Minibinder variants against a DUF2147 domain-containing protein

The starting design was a 73-residue minibinder that sat against a DUF2147 domain-containing protein mainly through its helix and its fourth strand. All structures and changes in binding described here were computed from predicted interfaces, not measured.

Target sequence: MGLTVNKIRNFCFLFVLTLGCTLGNGAAAETTDWMSGNDAFARADKLRSFGMIVTRMECKDSGQRSLDVGSALVRMHYTRNTKMLDWVIDGWNHLEGNKEYWAERGYRLASYTLFVRKVSGLKLYCTVFYK

Starting binder sequence: MKLEFVKRLYAYNSKEKAKAVLEIYKKSENEYLLKLFIYRNKPKRPELFNATKKQLKAVIKDFLEFAGYKIYQ

Predicted structure:
């Protein structure tokens, strides 16, 4: 795999799936590499477009002084979306607010991960919702 | 529960070409709700954070250092 994933968005789509399948190590579930939180939402969109569903999102402090998506490094566990559920990822922020927002849209919380910012001690949640 | 508005901070990141606003509300003596608005192309719902009083200084620094901003207002 010699292509630079971060240089060609269209080709990254195909290579991301190939890498996921190769690196996943499981017949039923796969795991992405750790990525910047800035990349997480686009990665989730690509997984969705290939018929996958995220089952759990791991997150940890990125070490960056940031209050937005750059505050975390993330990786996602995913599998084929055989039940054809609608799903989204969200965070990393306030758990109750995200639950309310997505409940109003018909989603329920499927899984979450808590992490704590090292400098501020702020508690942040990375969430997955299903519909 | 009643929220007391405390403060609003404004910032602009010229590299990201993004305007950012942090609003701070007090829920109780040691509970604060923070709303982070980031405007890139069009506004999205704010990101919400719960913080204690002791955490505010560091969270504000996270906001300001991420933005690479000078405070404008």
């Amino acid at each position: 795999m010699g292509l630079t994933v971060n240089k060609i968005r269209n080709f990254c789509f195909l290579f991301v799936l190939t890498l996921g399948c190769t690196l996943g190590n499981g017949a039923a579930a796969e795991t992405t590499d750790w990525m910047s939180g800035n990349d997480a939402f686009a990665r989730a969109d690509k997984l969705r477009s290939f018929g996958m569903i995220v089952t759990r999102m791991e997150c940890k402090d990125s070490g960056q002084r940031s209050l937005d998506v750059g505050s975390a490094l993330v990786r996602m566990h995913y599998t084929r979306n055989t039940k054809m559920l609608d799903w989204v990822i969200d965070g990393w922020n306030h758990l109750e607010g995200n639950k309310e927002y997505w409940a109003e849209r018909g989603y329920r919380l499927a899984s979450y991960t808590l992490f704590v910012r090292k400098v501020s001690g702020l508690k942040l949640y990375c969430t997955v919702f299903y519909k | 529960m009643k929220l007391e508005f405390v403060k609003r901070l404004y910032a602009y990141n010229s590299k990201e070409k993004a305007k950012a606003v942090l609003e701070i509300y007090k829920k109780s003596e040691n509970e604060y709700l923070l709303k982070l608005f980031i405007y890139r192309n069009k506004p999205k719902r704010p990101e919400l954070f719960n913080a204690t009083k002791k955490q505010l200084k560091a969270v504000i620094k996270d906001f300001l250092e991420f933005a690479g901003y000078k405070i404008y207002q």

On the binder's fourth strand, L48 and N50 hydrogen-bonded to target H94, E47 bonded to target N93, and F49 lay against target L67, N93, L122 and L124. In the preceding loop, R45 reached target D90, N98 and Y101. Along the binder's helix, Q55, A58 and V59 met the target stretch from V119 to L122, D62 formed salt bridges with target R65 and R117, and F66 rested on target S66 and D68. Binder L22, L36, I38 and R40 added contacts around target L67 and D68.

Each mutant was made from the best design up to that point, called the working design, and compared with it. Residues belong to the binder unless marked as the target's.

1. F63I and A67Q changed two helix positions: F63 only grazed target L67, and A67 had no steady partner. The modelled interface improved, and both edits entered the working design. In a shifted pose, I63 packed against target L67, while Q67 lay along target S66 and L67 and hydrogen-bonded to the backbone of target R65 and L67. D62 gained a bond to target S120 and F66 reached target R65, while L22 and L36 lost their contacts. A glutamine amide can bond to exposed loop backbone as an alanine methyl cannot, which probably helped, though the two edits were not separated here.

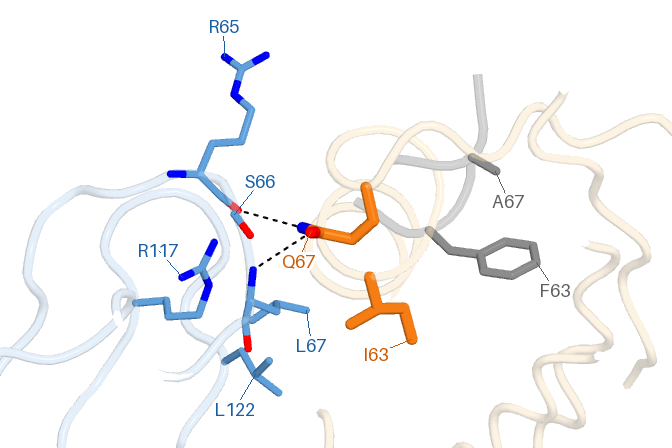
F63I and A67Q near target R65, S66 and L67, with the old binder laid onto the new pose; old side chains are gray, new ones orange and target residues blue. Only one of the repeated predictions is pictured each time, with dashes for its possible hydrogen bonds; the text goes by what most predictions agree on, which may be fewer bonds.

2. R8K altered a first-strand residue with no steady target contact, and Q67A removed the amide bonded to the backbone of target R65 and L67. Predicted binding was much weaker. Neither K8 nor A67 held a contact with the target. Since R8K was a conservative edit away from the interface, losing the glutamine was the likelier cause.

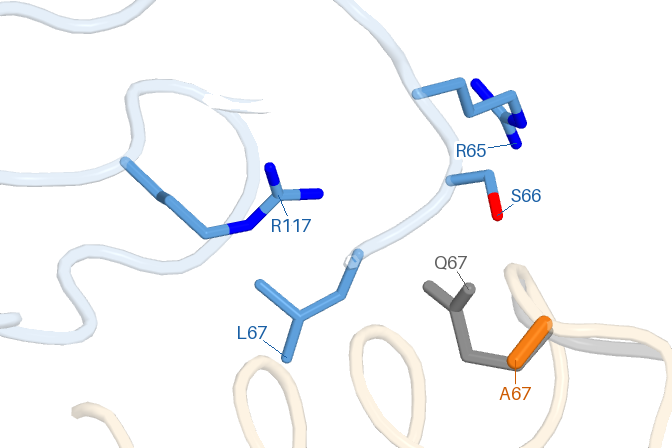
Q67A beside target R65, S66, L67 and R117.

3. F66Y added a hydroxyl to the helix ring that now lay on target R65 and V119, while Q67A again took away the side chain bonded to the target loop. The modelled interface deteriorated. Y66 kept both of the ring's partners, but A67 only brushed target L67. With the aromatic packing preserved, the missing backbone bonds seemed the better explanation.

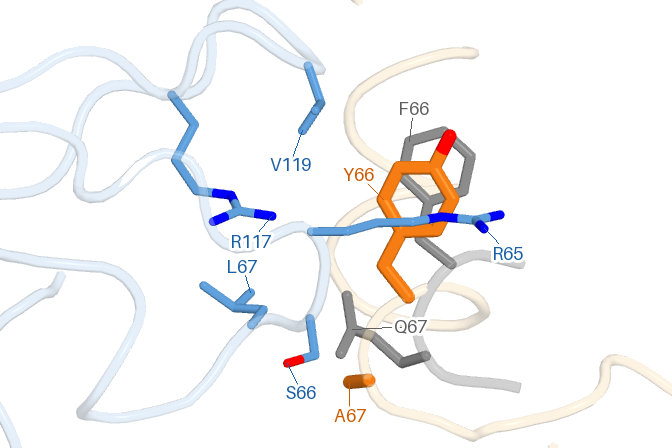
F66Y and Q67A with target R65, S66, L67 and V119.

4. K27A trimmed a second-strand residue that had no lasting contact, and L48E put a charge where leucine had packed against target H94. This mutant had weaker predicted binding. A27 remained out of contact and E48 still lay on the histidine, but I63 lost its packing on target L67. A carboxylate may cover the histidine ring less well than leucine does, although a contribution from K27A could not be excluded.

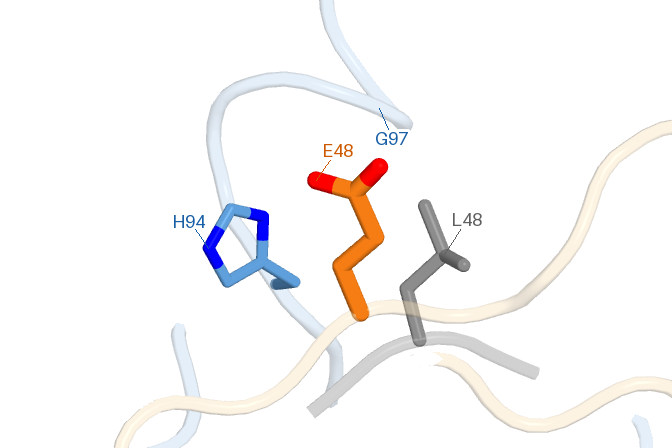
L48E next to target H94 and G97.

5. N50S shortened the strand residue that hydrogen-bonded to target H94, and F66E replaced the ring resting on target R65 and V119 with an acid. The pair weakened predicted binding. S50 kept the hydrogen bond, and E66 formed a salt bridge with target R65 but no longer touched target V119. The new charge pair may have been poor compensation for the lost nonpolar packing, as exposed salt bridges compete with water.

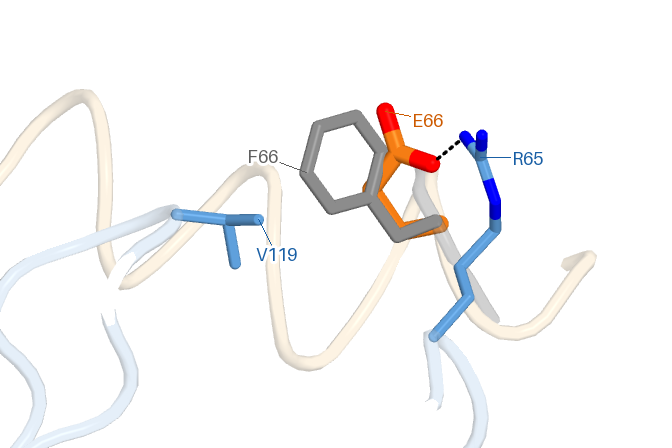
F66E with target R65 and V119.

6. N41G changed a loop residue without a steady partner, and Q55N shortened the helix amide that bonded to the backbone of target G121. Predicted binding became stronger, and the working design took on both edits. N55 made the same bond, and G41 stayed clear of the target, so the contacts did not explain the gain. A shorter amide may cost less to hold in place, or glycine may have eased the loop.

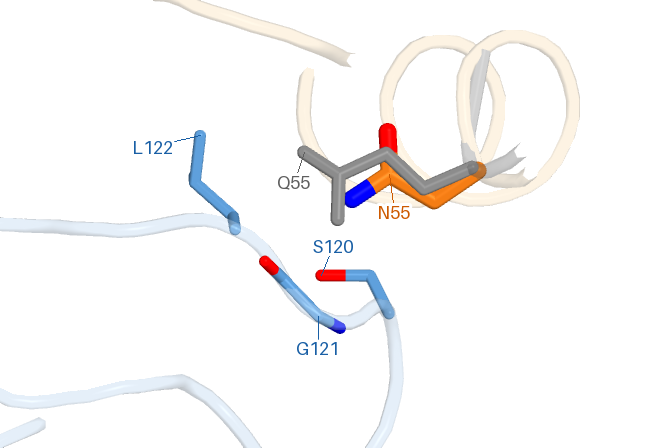
Q55N beside target S120, G121 and L122.

7. L48S replaced the leucine on target H94 with a small polar residue. With it came D62W, at a helix aspartate that formed a salt bridge with target R117 and a hydrogen bond to target S120. Predicted binding was far weaker, and the mutant could not be placed reliably on the target, leaving no new contacts to read. Losing strand packing and a helix charge pair together plausibly loosened both parts of the interface.

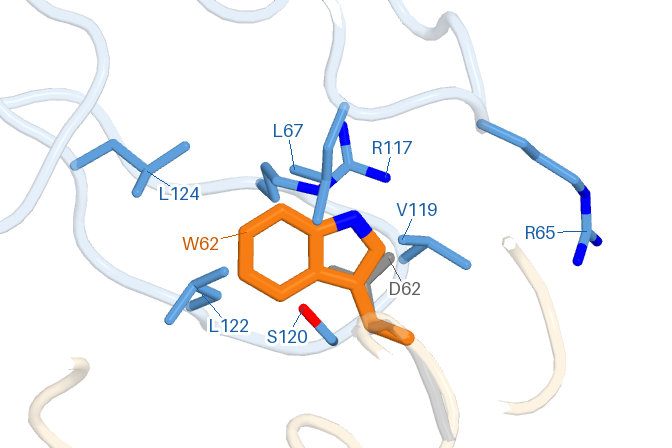
D62W among target R65, R117, S120 and L122, with the mutant laid onto the working design's pose.

8. L48A cut back the side chain covering target H94, while A58F enlarged a helix residue that sat against target S120. The result was a poorer modelled interface. Both new residues kept those partners, and R45 gained a salt bridge with target D90, so the contacts alone gave no clear reason. Alanine may have covered too little of the histidine, or phenylalanine may have been too bulky so close to the target.

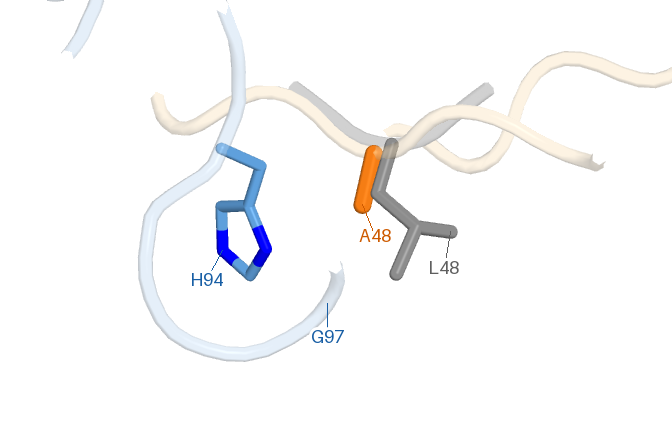
L48A near target H94 and G97.

9. R45L exchanged the loop arginine lying on target Y101 for leucine, and N50Y put a large ring in place of the amide bonded to target H94. The modelled interface deteriorated sharply, and no dependable pose emerged. Tyrosine may not have fitted where a short polar group met the histidine, but removal of the arginine could equally have mattered.

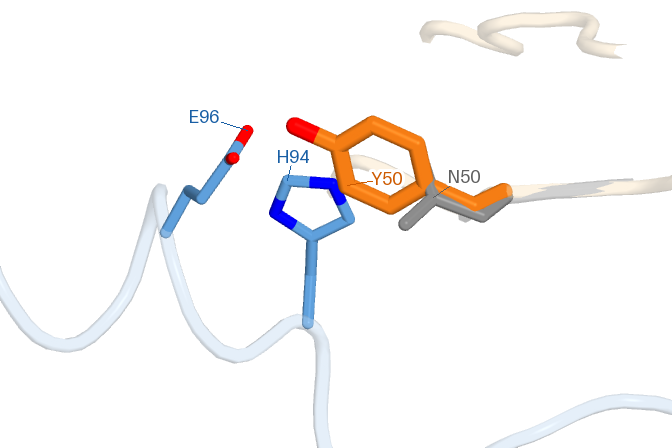
N50Y by target H94 and E96, with the mutant superimposed on the working design's pose.

10. F49S removed the strand ring that packed against target L122 and L124, and D62H replaced the acid held by target R117 and S120. Together they made predicted binding much weaker, and the binder's position became uncertain. Serine offers little surface to two leucines and histidine lacks the negative charge that suits an arginine, so either edit could have been costly.

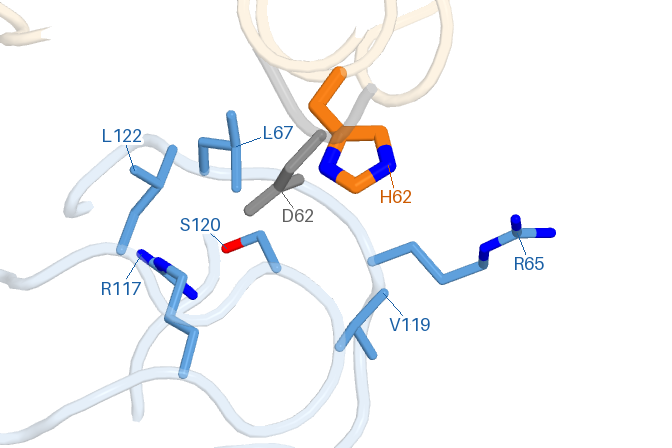
D62H with target R65, R117, S120 and L122.

11. L33N made a third-strand residue polar where it had just brushed target H94, and N55D turned the amide bonded to the backbone of target G121 into an acid. A large deterioration of the modelled interface followed. N33 had no steady contact, and D55 only grazed target S120 and G121. Both glutamine and asparagine had made the bond, which suggested that it needed a side-chain donor, something a charged aspartate lacks. The share due to L33N was unresolved.

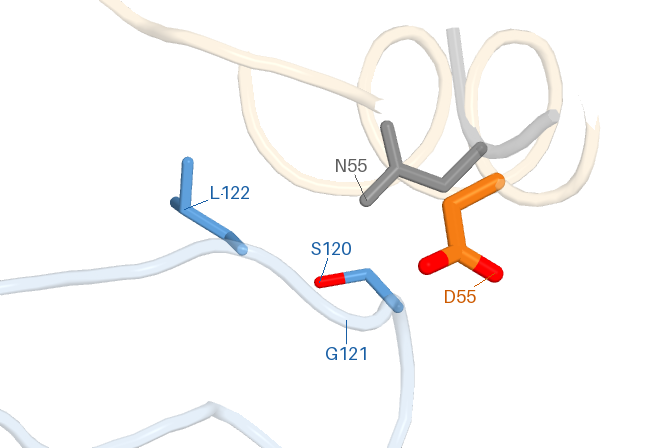
N55D alongside target S120, G121 and L122.

12. L48G deleted the side chain lying on target H94, and I63F restored the original ring where isoleucine packed against target L67. Predicted binding came out far weaker. G48 hydrogen-bonded to the histidine through its backbone, F63 touched target L67 and L122, and D62 added a contact with target V119. The extra contacts did not make up a better fit: glycine probably cost packing and strand rigidity, and the ring may have suited the site less well than isoleucine.

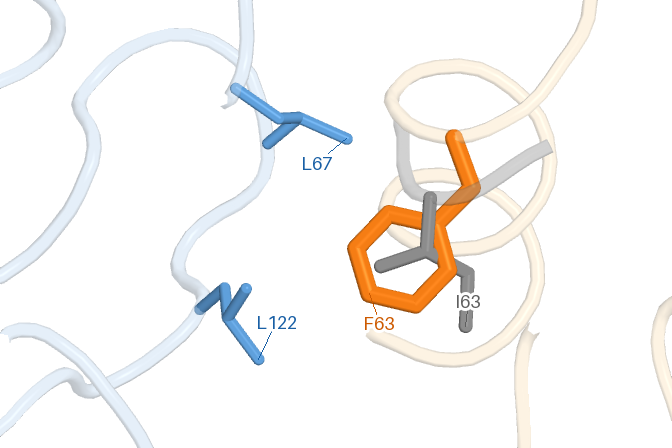
I63F with target L67 and L122.

13. F66W enlarged the ring on target R65 and V119, and Q67A removed the hydrogen bonds to the target loop's backbone. The modelled interface deteriorated greatly. W66 made only glancing contact with target L67, and A67 had no steady partner, so this end of the helix appeared to have let go. All three mutants carrying Q67A had fared poorly, which pointed to the glutamine, although it was never changed alone.

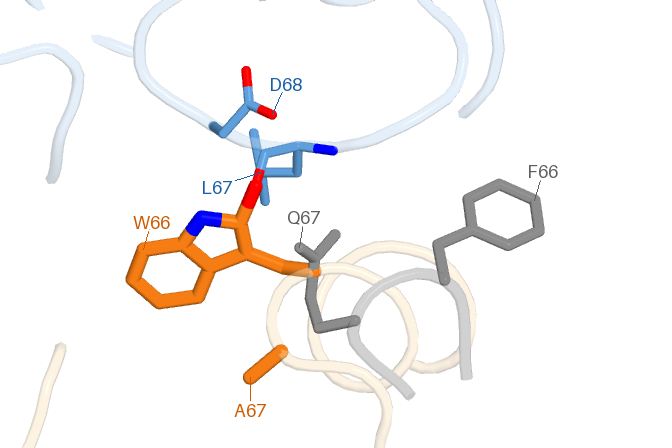
F66W and Q67A near target L67 and D68, with the old binder laid onto the new pose.

14. A58E placed an acid at the alanine touching target S120, and D62W replaced the aspartate paired with target R117 and S120. Predicted binding weakened. The pose shifted, with W62 against target V119, S120 and L122 and E58 out of steady contact. R45 picked up target D90 and W92, and E47 bonded to target N93, but N55 lost target G121, F49 lost target L124 and F66 lost target V119. Making room for tryptophan may have pulled the binder off these partners.

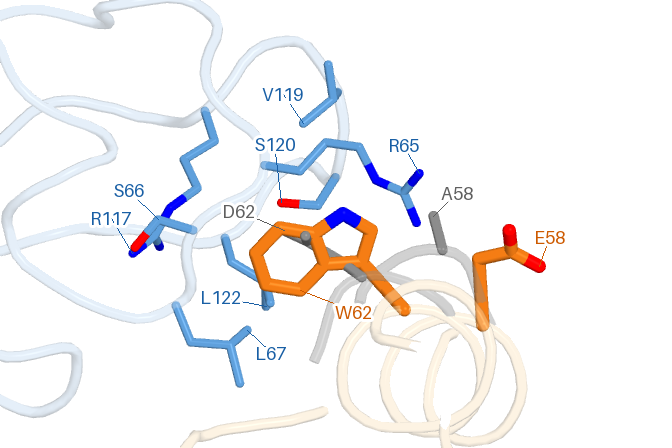
A58E and D62W among target R117, V119, S120 and L122.

15. D62Y and F66W put larger side chains at the aspartate bridging to target R117 and the phenylalanine on target R65 and V119. The mutant's modelled interface was poorer. Y62 bonded to the backbone of target R65 and packed broadly on target L67, R117, V119, S120 and L122, while W66 kept the old ring's partners. R45 and E47 gained the same contacts as in the previous mutant, but F49 lost target L124, N55 its backbone bond and A58 its packing. Broad aromatic contact apparently did not repay those losses and the missing salt bridge.

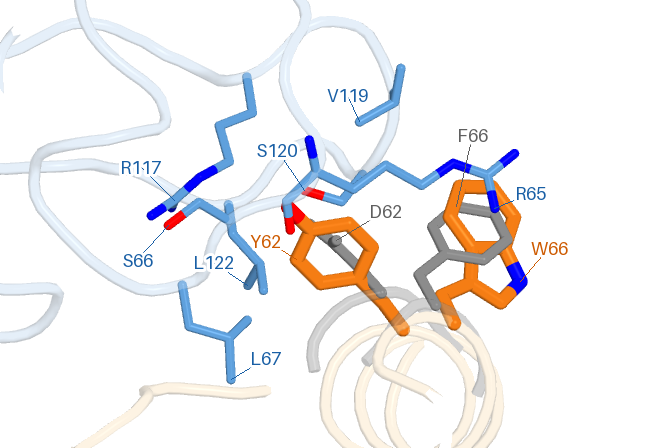
D62Y and F66W with target R65, L67, R117, V119 and S120.

16. V59L lengthened the helix residue packed against target L122, and D62M swapped the partner of target R117 and S120 for a neutral, flexible chain. Predicted binding was very much weaker, with no trustworthy pose. Leucine may have crowded the target, but the lost carboxylate was the feature shared by every mutant at position 62, each of which also carried a second edit.

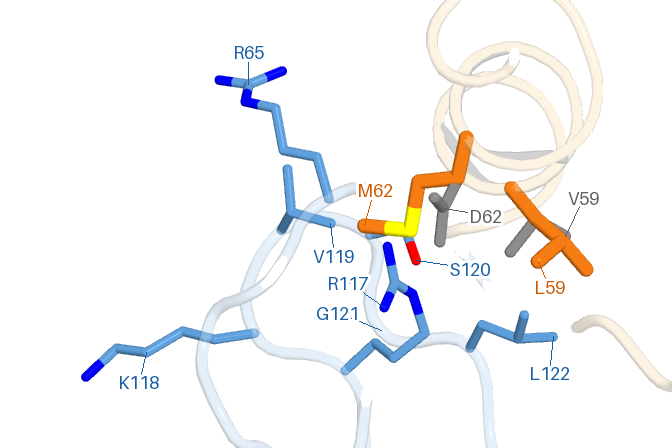
V59L and D62M near target R117, S120 and L122, with the mutant laid onto the working design's pose.

17. L33F enlarged the leucine that scarcely reached target H94, and N50D made an acid of the amide bonded to that same histidine. The modelled interface improved, and both edits were carried forward. F33 now packed against target H94, while D50 retained the hydrogen bond. The ring probably gave the histidine more cover, and a carboxylate may have been a better acceptor for it, but neither edit was tested alone.

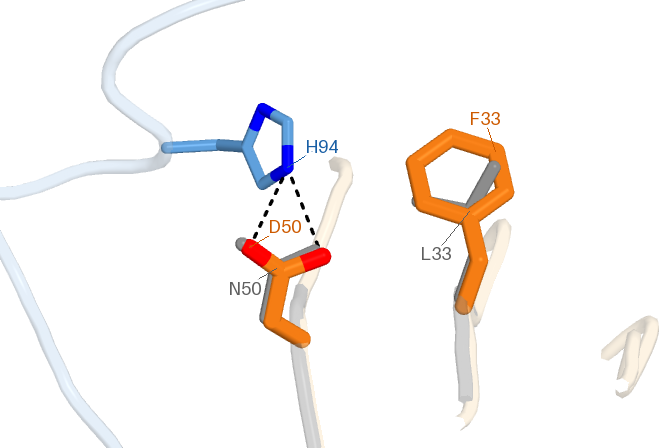
L33F and N50D around target H94.

Mutant 17 was the best design overall. It carried L33F, N41G, N50D, Q55N, F63I and A67Q, its interface was predicted with confidence, and its predicted binding was far stronger than that of the starting design.

Final binder sequence: MKLEFVKRLYAYNSKEKAKAVLEIYKKSENEYFLKLFIYRGKPKRPELFDATKKNLKAVIKDILEFQGYKIYQ

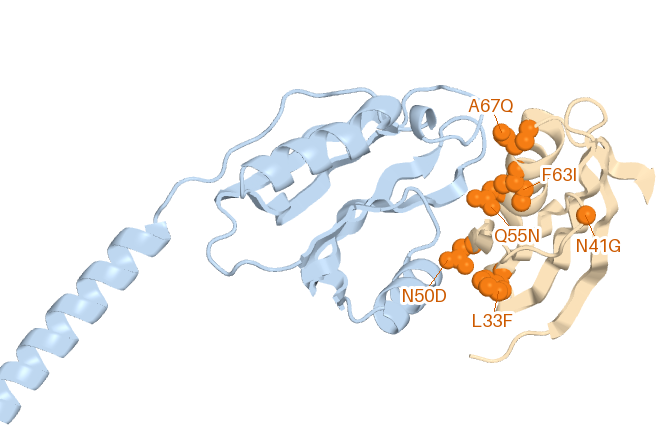
The whole final complex, with the target pale blue, the binder pale orange and the side chains that differ from the start as orange spheres.

The predictions favored a binder that held three neighboring parts of this target, though paired edits left each single-position preference an inference. At the target loop from R65 to L67, they favored glutamine at binder position 67 for backbone hydrogen bonds, isoleucine at 63 against target L67, and phenylalanine at 66 across target R65 and V119. Along the target stretch from R117 to L122, they favored aspartate at 62 for target R117 and S120, an amide at 55 for the backbone of target G121, a small residue at 58, and nonpolar F49 and V59 on target L122. Around target H94, they favored phenylalanine at 33, leucine at 48 and a short hydrogen-bond acceptor such as aspartate at 50. Binder R45 lay on target Y101, though close to the like charge of target R105.

The predictions went against mutants that traded the acid at 62 for an aromatic or nonpolar side chain, cut 67 back to alanine, shrank or charged 48, or put an acid at 55, 58 or 66. Added bulk and extra contacts did not strengthen predicted binding when they came at the price of the helix's salt bridge or its hydrogen bonds to the target backbone.